Let's begin with the starting design, a 90-residue minibinder set against a Roadblock/LAMTOR2 domain-containing protein from the Asgard group.

The target: MSAKIDKIASILKELEKNCEVNNSALVSLKGQMMASALHNDVDEKGLAAMTAALTSVGNRVASTLQSGSTGSIVITGTDKLIIVHQLAQAVLIALAPADAKIGLIDFEINAALDKIKMVLG

The starting binder: MAEIKFNLTEEDADMVLSNLKEFIKISEEWAIEVAGIAKFFIENLGPEARKRSEKKLEKLEKLSPETKKYGANAVQEGNGLYITIFKLKN

Predicted starting complex, target first:
Amino acid sequence: MSAKIDKIASILKELEKNCEVNNSALVSLKGQMMASALHNDVDEKGLAAMTAALTSVGNRVASTLQSGSTGSIVITGTDKLIIVHQLAQAVLIALAPADAKIGLIDFEINAALDKIKMVLG
Amino acid sequence: MAEIKFNLTEEDADMVLSNLKEFIKISEEWAIEVAGIAKFFIENLGPEARKRSEKKLEKLEKLSPETKKYGANAVQEGNGLYITIFKLKN
């Protein structure tokens, strides 16, 4: 598990290099931090709990729409952009400046998710 | 754009309000975002659950009055949920 965590942390750090994401983490469906690339003074426990709450919303939206695809949530905040993508076993949360280009971020997040899926098997 | 009514529950709202309580202690910036989300959840509840949740939110807003100034709007587009946090006008 620790070797997989290190690989995932590397993938998250690459995300910072490839787009305007400045903080990211992979969180379990139960709200436990699995891997992170966090730089701000954001509390990891608080972030993980918020991720779990947002995932619950996404799952309800997907269920309501009878969608078979992974749901996503984009929050345009006053000061930041928050993006949540659910995998089968985990949830990626990413932070960016409020004025970031969401299209590039979405492309790079999906590339990162593909790599994370390979690590998790 | 057509808005779709979300199937949210009081349990969902309680989860967001619990997060709001924690973020008030840690970061006003995050608390502002979470309070906007809480208002969105609460607006989508049935009348009795909304009343209960609004009272819980009011107690938290007393602890962090800046959070009271913000709301949220949500739009669903395809498989994505888009939430915008905004400052309320007086």

Every structure and change in binding here was computed, and nothing was measured at the bench.

The binder sat across two surfaces. Its second strand and the preceding loop ran along the target's sheet edge, with backbone hydrogen bonds to target S72, V74 and T76. Its first two helices covered a largely nonpolar helical face: binder F23 and V34 met target M50, while binder F41 and F6 met target V57 and V61, respectively. At the margins, binder D12 formed a salt bridge with target R60, and binder E29 with target K80.

## Mutant 1

With F23->T/L81->E, predicted binding was greatly diminished, and the binder could not be reliably placed. Its F23, in the first helix, had covered target G46 and M50, and its L81, in the second strand, had touched target I73. Either lost nonpolar cover or a buried charge could be responsible.

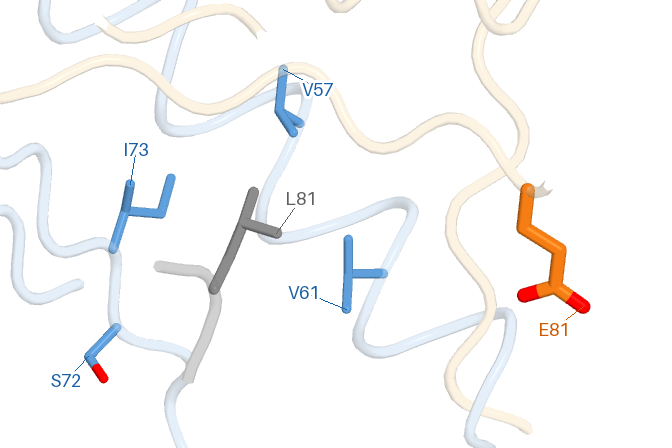
L81->E overlaid on the earlier pose near target V57, V61, S72 and I73, with the old side chain gray, the new orange and target residues blue. Dashes in these pictures mark polar contacts in a single prediction; the description keeps to bonds found in a majority of the models.

## Mutant 2

The computed verdict on Q76->I/G78->Y was much worse binding. Binder Q76, in the first strand, had rested against target L65, which the loop residue G78 only grazed. No dependable pose emerged. Perhaps the loop needed glycine's flexibility, though the substitutions weren't tested separately.

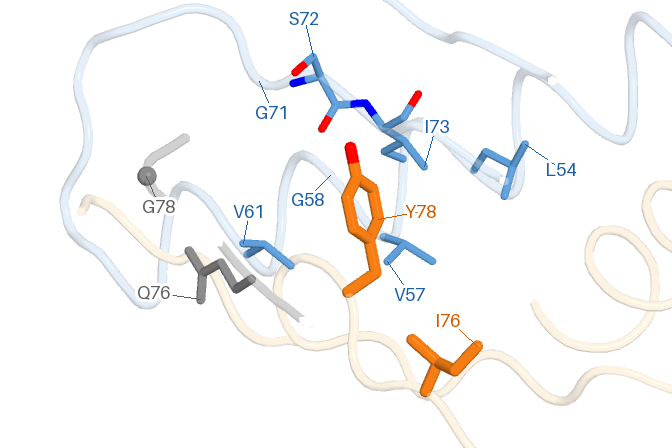
Q76->I/G78->Y overlaid on the earlier pose near target V57, V61 and I73.

## Mutant 3

In the N7->L/I37->S mutant, modelled recognition was far poorer than in the running best. Binder N7, in a loop, had brushed target R60 and T64, and I37 had brushed target L54 and I75. Such light contacts hardly explain why the pose became uncertain. Serine may have destabilized the binder's second helix.

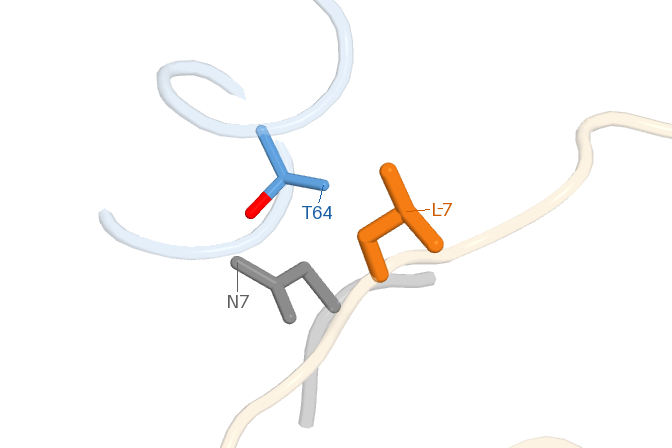
N7->L beside target T64.

## Mutant 4

In the presence of I26->Y/L81->E, predicted binding fell sharply, again without a trustworthy pose. Binder I26, in the first helix, had lain against target D43. Notice that L81->E had now appeared in two large losses. That casts suspicion on a charge beside target I73, without isolating it.

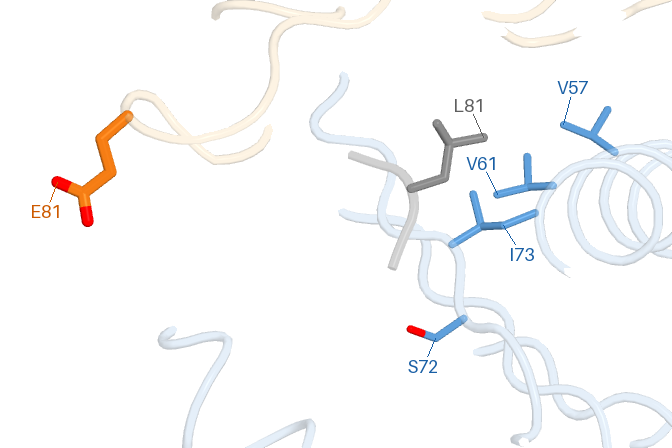
L81->E superimposed on the earlier pose near target V57, V61, S72 and I73.

## Mutant 5

For K68->R/G80->R, the predicted verdict was improved binding. In the binder's second strand, G80 had scarcely reached target S72. Arginine lay across target S72 and V74, hydrogen-bonded to S72 and H85, and formed a salt bridge with D106, although binder E33 left target G77. Position 68, in the binder's fourth helix, had no lasting contact before or after, so R80 seems the likelier contributor. Both substitutions entered the running best.

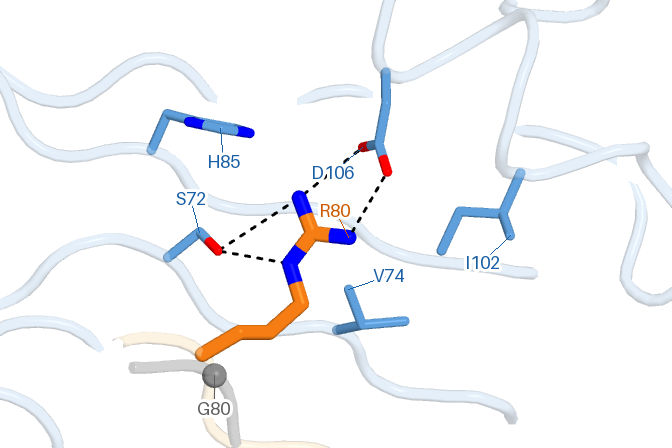
G80->R among target S72, V74, H85 and D106.

## Mutant 6

The A74->L mutant was predicted to recognize the target less well than the running best. Neither side chain at this first-strand position consistently touched the target, but binder E33 lost a salt bridge to target K80. The larger leucine may have shifted the binder's own packing.

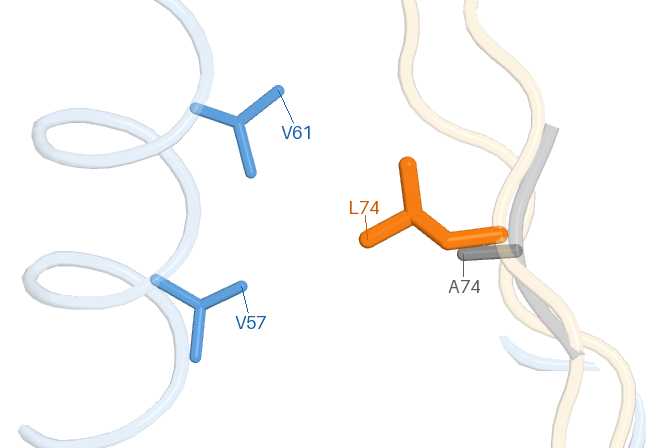
A74->L with target V57 and V61.

## Mutant 7

With N19->F/E33->I, modelled binding was greatly enhanced. In the binder's first helix, N19 had only skimmed target A49 and A53, whereas phenylalanine settled onto A53 and S56. In the second helix, isoleucine traded glutamate's salt bridge with target K80 for packing against target M50 and I75.

Binder F6 also gained target L65, and binder M15 gained target V57 and R60, while binder F23 left target G46. Nonpolar side chains plausibly sealed this greasy surface better than polar ones. The pair shared the credit and was carried forward.

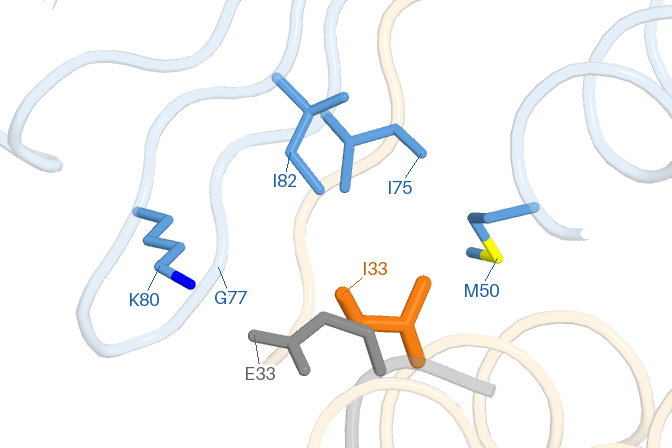
E33->I among target M50, I75 and K80.

## Mutant 8

The computed verdict on V16->I/I83->V was worse binding. Binder position 16, in the first helix, still grazed target V57, and position 83 kept its strand pairing and its contact with target I75. The losses lay elsewhere: binder F6, M15 and I37 let go of target L65, R60 and V57, respectively. Even conservative substitutions can apparently disturb the wider fit.

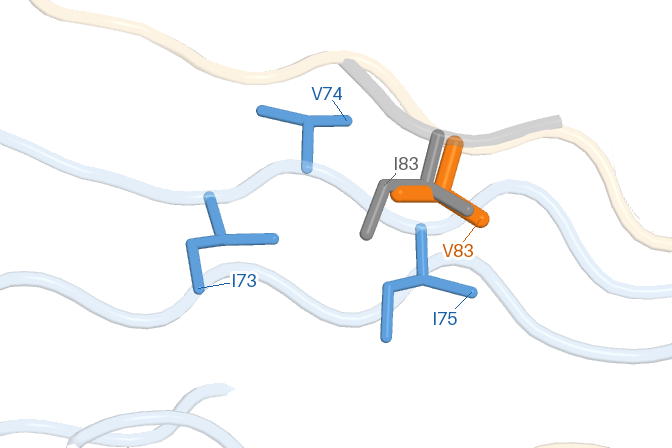
I83->V beside target I73, V74 and I75.

## Mutant 9

In the W30->F mutant, predicted recognition roughly equalled that of the running best, which stayed in place. Tryptophan, in the binder's second helix, had touched target L47, M50 and I82, while phenylalanine touched G46, L47 and M50. A smaller aromatic ring seemed sufficient.

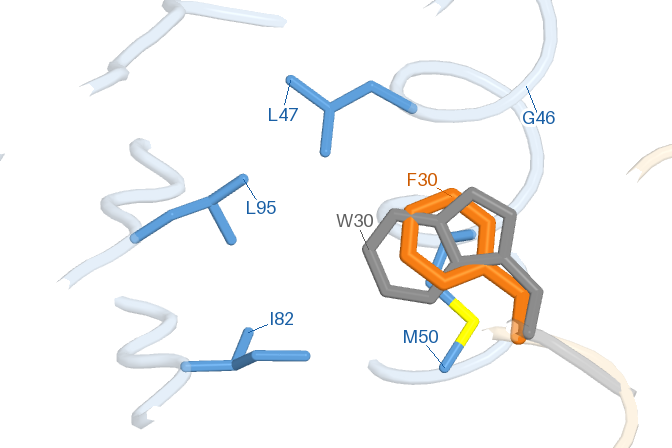
W30->F among target G46, L47, M50 and I82.

## Mutant 10

In the presence of F41->Y/R80->K, expected binding dropped steeply. Tyrosine, in the binder's second helix, retained target V57 and V61 and added a hydrogen bond to V57's backbone. Lysine kept the salt bridge to target D106 but lost arginine's hydrogen bonds and packing. Charge alone may have been insufficient, or the new hydroxyl may have been costly to bury.

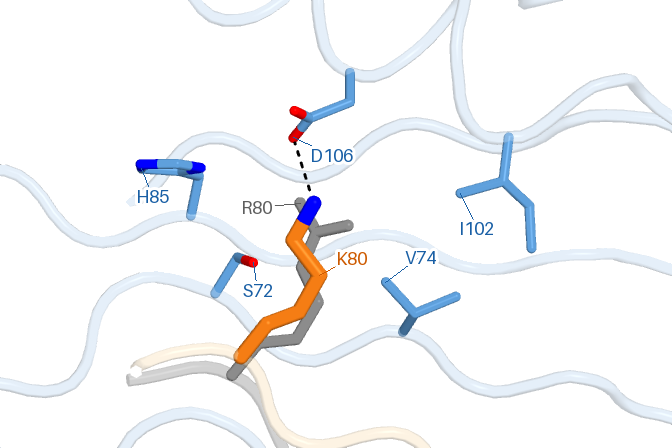
R80->K near target S72, V74, H85 and D106.

## Mutant 11

For D12->T/I85->R, the modelled verdict was weaker binding. Threonine, in the binder's first helix, replaced the salt bridge to target R60 with a hydrogen bond. Arginine kept the strand paired with target T76 but gave up packing against target I75 and G77, instead touching T78 and hydrogen-bonding to G77's backbone. New contacts elsewhere apparently did not repay the lost charge pair and nonpolar cover.

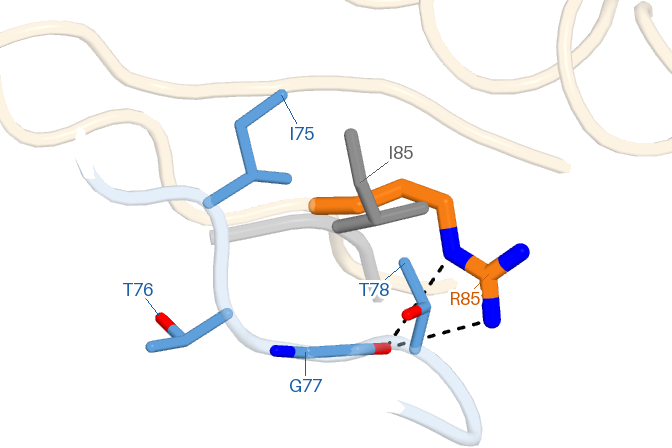
I85->R along target I75, T76, G77 and T78.

## Mutant 12

The N7->D/R80->P mutant showed far poorer predicted recognition than the running best. Aspartate made firmer contact with target T64, but proline lost arginine's polar interactions, and neighboring binder N79 lost its backbone pairing with target S72. Proline constrains the backbone and probably distorted the start of the strand.

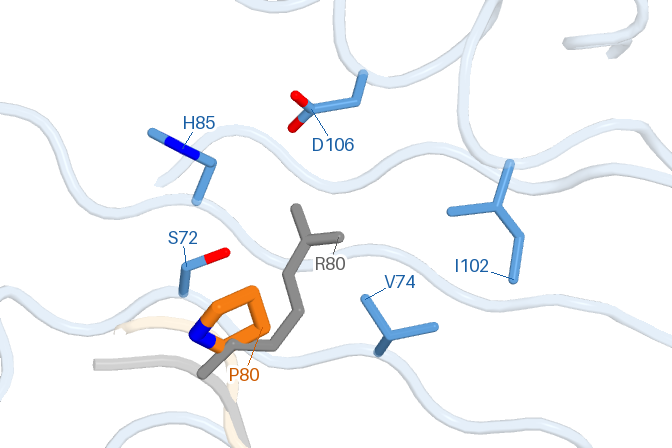
R80->P near target S72, V74 and D106.

## Mutant 13

With N79->L/L81->V, computed binding was severely diminished, leaving no credible arrangement to inspect. Binder N79, in the loop, had paired with target S72, while binder L81 had paired with target S72 and V74 and touched V61. Backbone bonds can depend on side chains: asparagine may have supported the turn, and valine may have been too short.

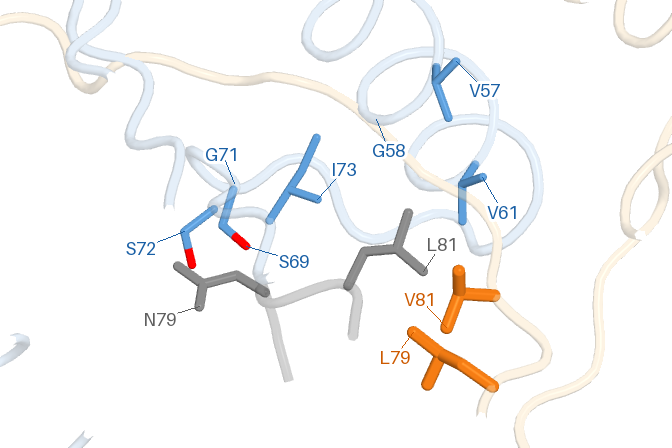
N79->L/L81->V overlaid on the earlier pose near target V61, G71, S72 and I73.

## Mutant 14

The predicted verdict on I37->M/R80->Q was much weaker binding. Binder position 37 switched from target V57 to L54, and binder I33 lost target M50 and I75. Glutamine hydrogen-bonded to target S72 and D106 but lacked arginine's charge and packing. Every replacement of binder R80 had fared badly, though always alongside another substitution.

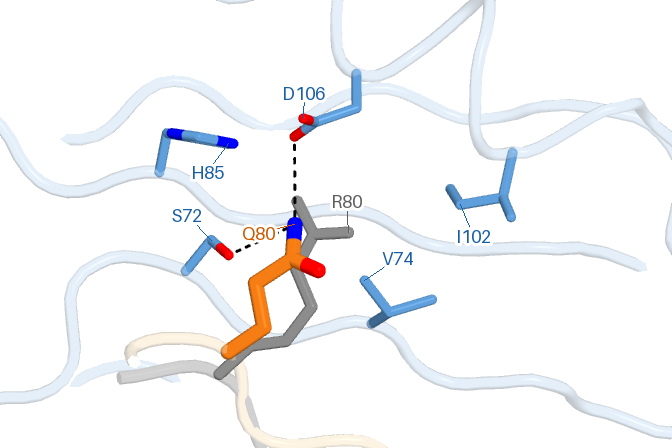
R80->Q near target S72, V74 and D106.

## Mutant 15

In the I4->Q mutant, modelled recognition improved, making it the running best. Isoleucine, in a binder loop, had grazed target L65, and glutamine made no persistent contact. Elsewhere, binder N79 gained packing and backbone pairing with target G71. The contacts don't reveal how that effect arose.

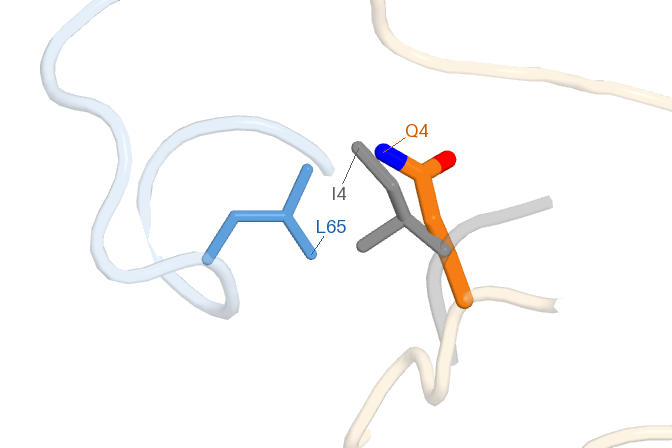
I4->Q with target L65.

## Mutant 16

In the presence of W30->Y/Q76->M, predicted binding appeared essentially unaffected, and neither substitution was kept. Tyrosine held target L47 and M50 and added G46, again suggesting tolerance for different aromatic rings. Methionine stayed on target L65 and exchanged a hydrogen bond to target T70 for contact with A62, perhaps an even trade.

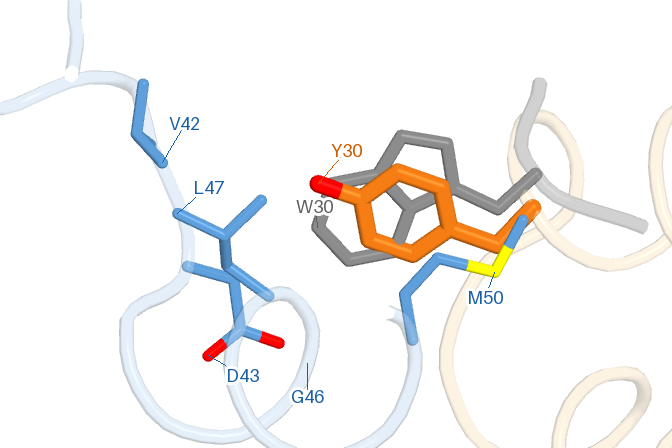
W30->Y near target G46, L47 and M50.

## Mutant 17

For F6->Q/N79->F, the computed verdict was far worse binding, with the binder's placement unresolved. Its F6, in a loop, had covered target V61 and L65, and its N79 had paired with target G71 and S72. Glutamine would cover that nonpolar patch poorly, and phenylalanine may have strained the turn.

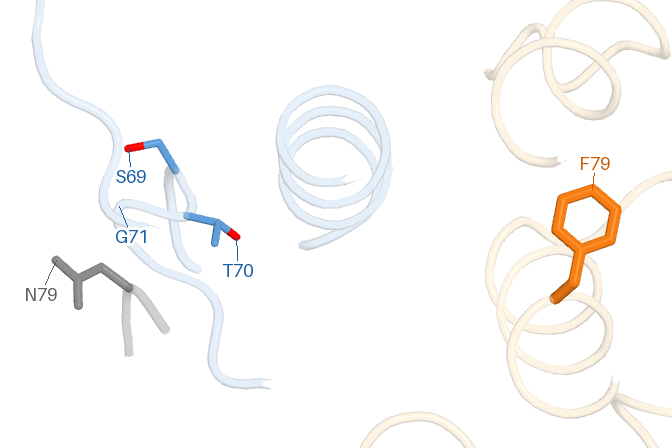
N79->F superimposed on the earlier pose near target S69, T70 and G71.

## Mutant 18

The F23->A/V34->M mutant was predicted to recognize the target better than the running best. Alanine, in the binder's first helix, gave up target A49 but retained M50. Methionine, in the second, also retained target M50 and reached L54. Binder F19 gained target V57 and binder I26 gained target G46 and M50, while binder W30 and I33 left target L47 and M50, respectively. Shrinking one side chain may have made room to lengthen the other. Both were kept.

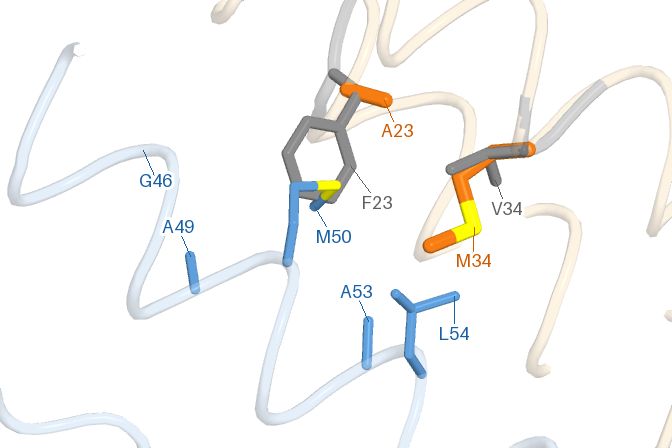
F23->A/V34->M around target A49, M50 and L54.

## Mutant 19

With Q76->M/E77->K, expected binding was about unchanged, so the running best stood. In the binder's first strand, methionine added target V61 and A62 to glutamine's contact with L65, while neither side chain at binder position 77 steadily engaged the target. Extra contacts, you see, need not improve a prediction.

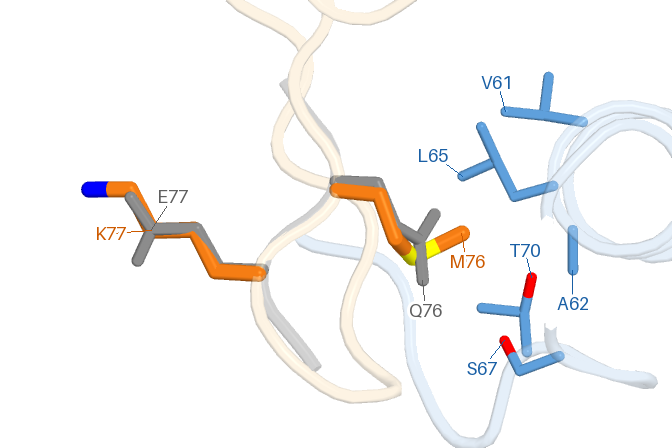
Q76->M/E77->K near target V61, A62 and L65.

## What this target wants

The overall best was mutant 18, carrying I4->Q/N19->F/F23->A/E33->I/V34->M/K68->R/G80->R. It had a confidently modelled interface and far better predicted binding than the start.

Its sequence: MAEQKFNLTEEDADMVLSFLKEAIKISEEWAIIMAGIAKFFIENLGPEARKRSEKKLEKLEKLSPETRKYGANAVQEGNRLYITIFKLKN

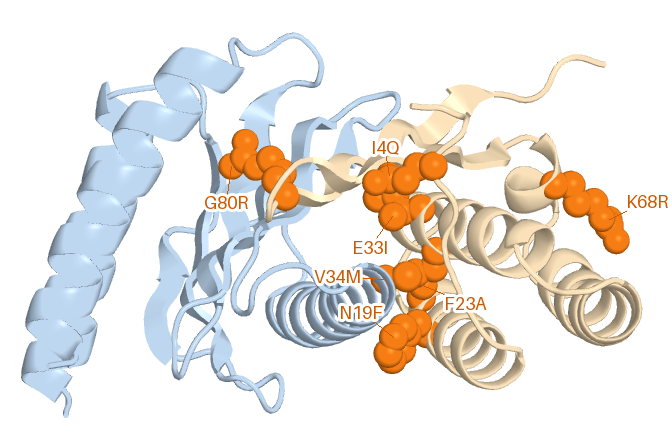
The final complex, with the target pale blue, the binder pale orange and side chains that differ from the start as orange spheres.

So what should you take away? Along the sheet edge, the predictions favored backbone pairing through binder N79, L81, I83 and I85, with the last three nonpolar. They also favored arginine at binder position 80, able to lie over target V74 while reaching S72 and D106.

Across the target's helical face, from M50 to L65, they favored fitted nonpolar cover: binder F6, F19 and F41, an aromatic ring at 30, isoleucine at 37, and small A23 together with longer M34. Binder I33 extended that cover to target I75, and acidic binder D12 and E29 met target R60 and K80 at the rim. Glutamine was preferred to isoleucine at binder position 4, for unclear reasons.

The predictions disfavored leucine at binder position 74, along with mutants that put charge at 81 or 85, replaced R80, or altered the G78 and N79 turn. Most of those warnings came from paired substitutions, so hold each individual one loosely.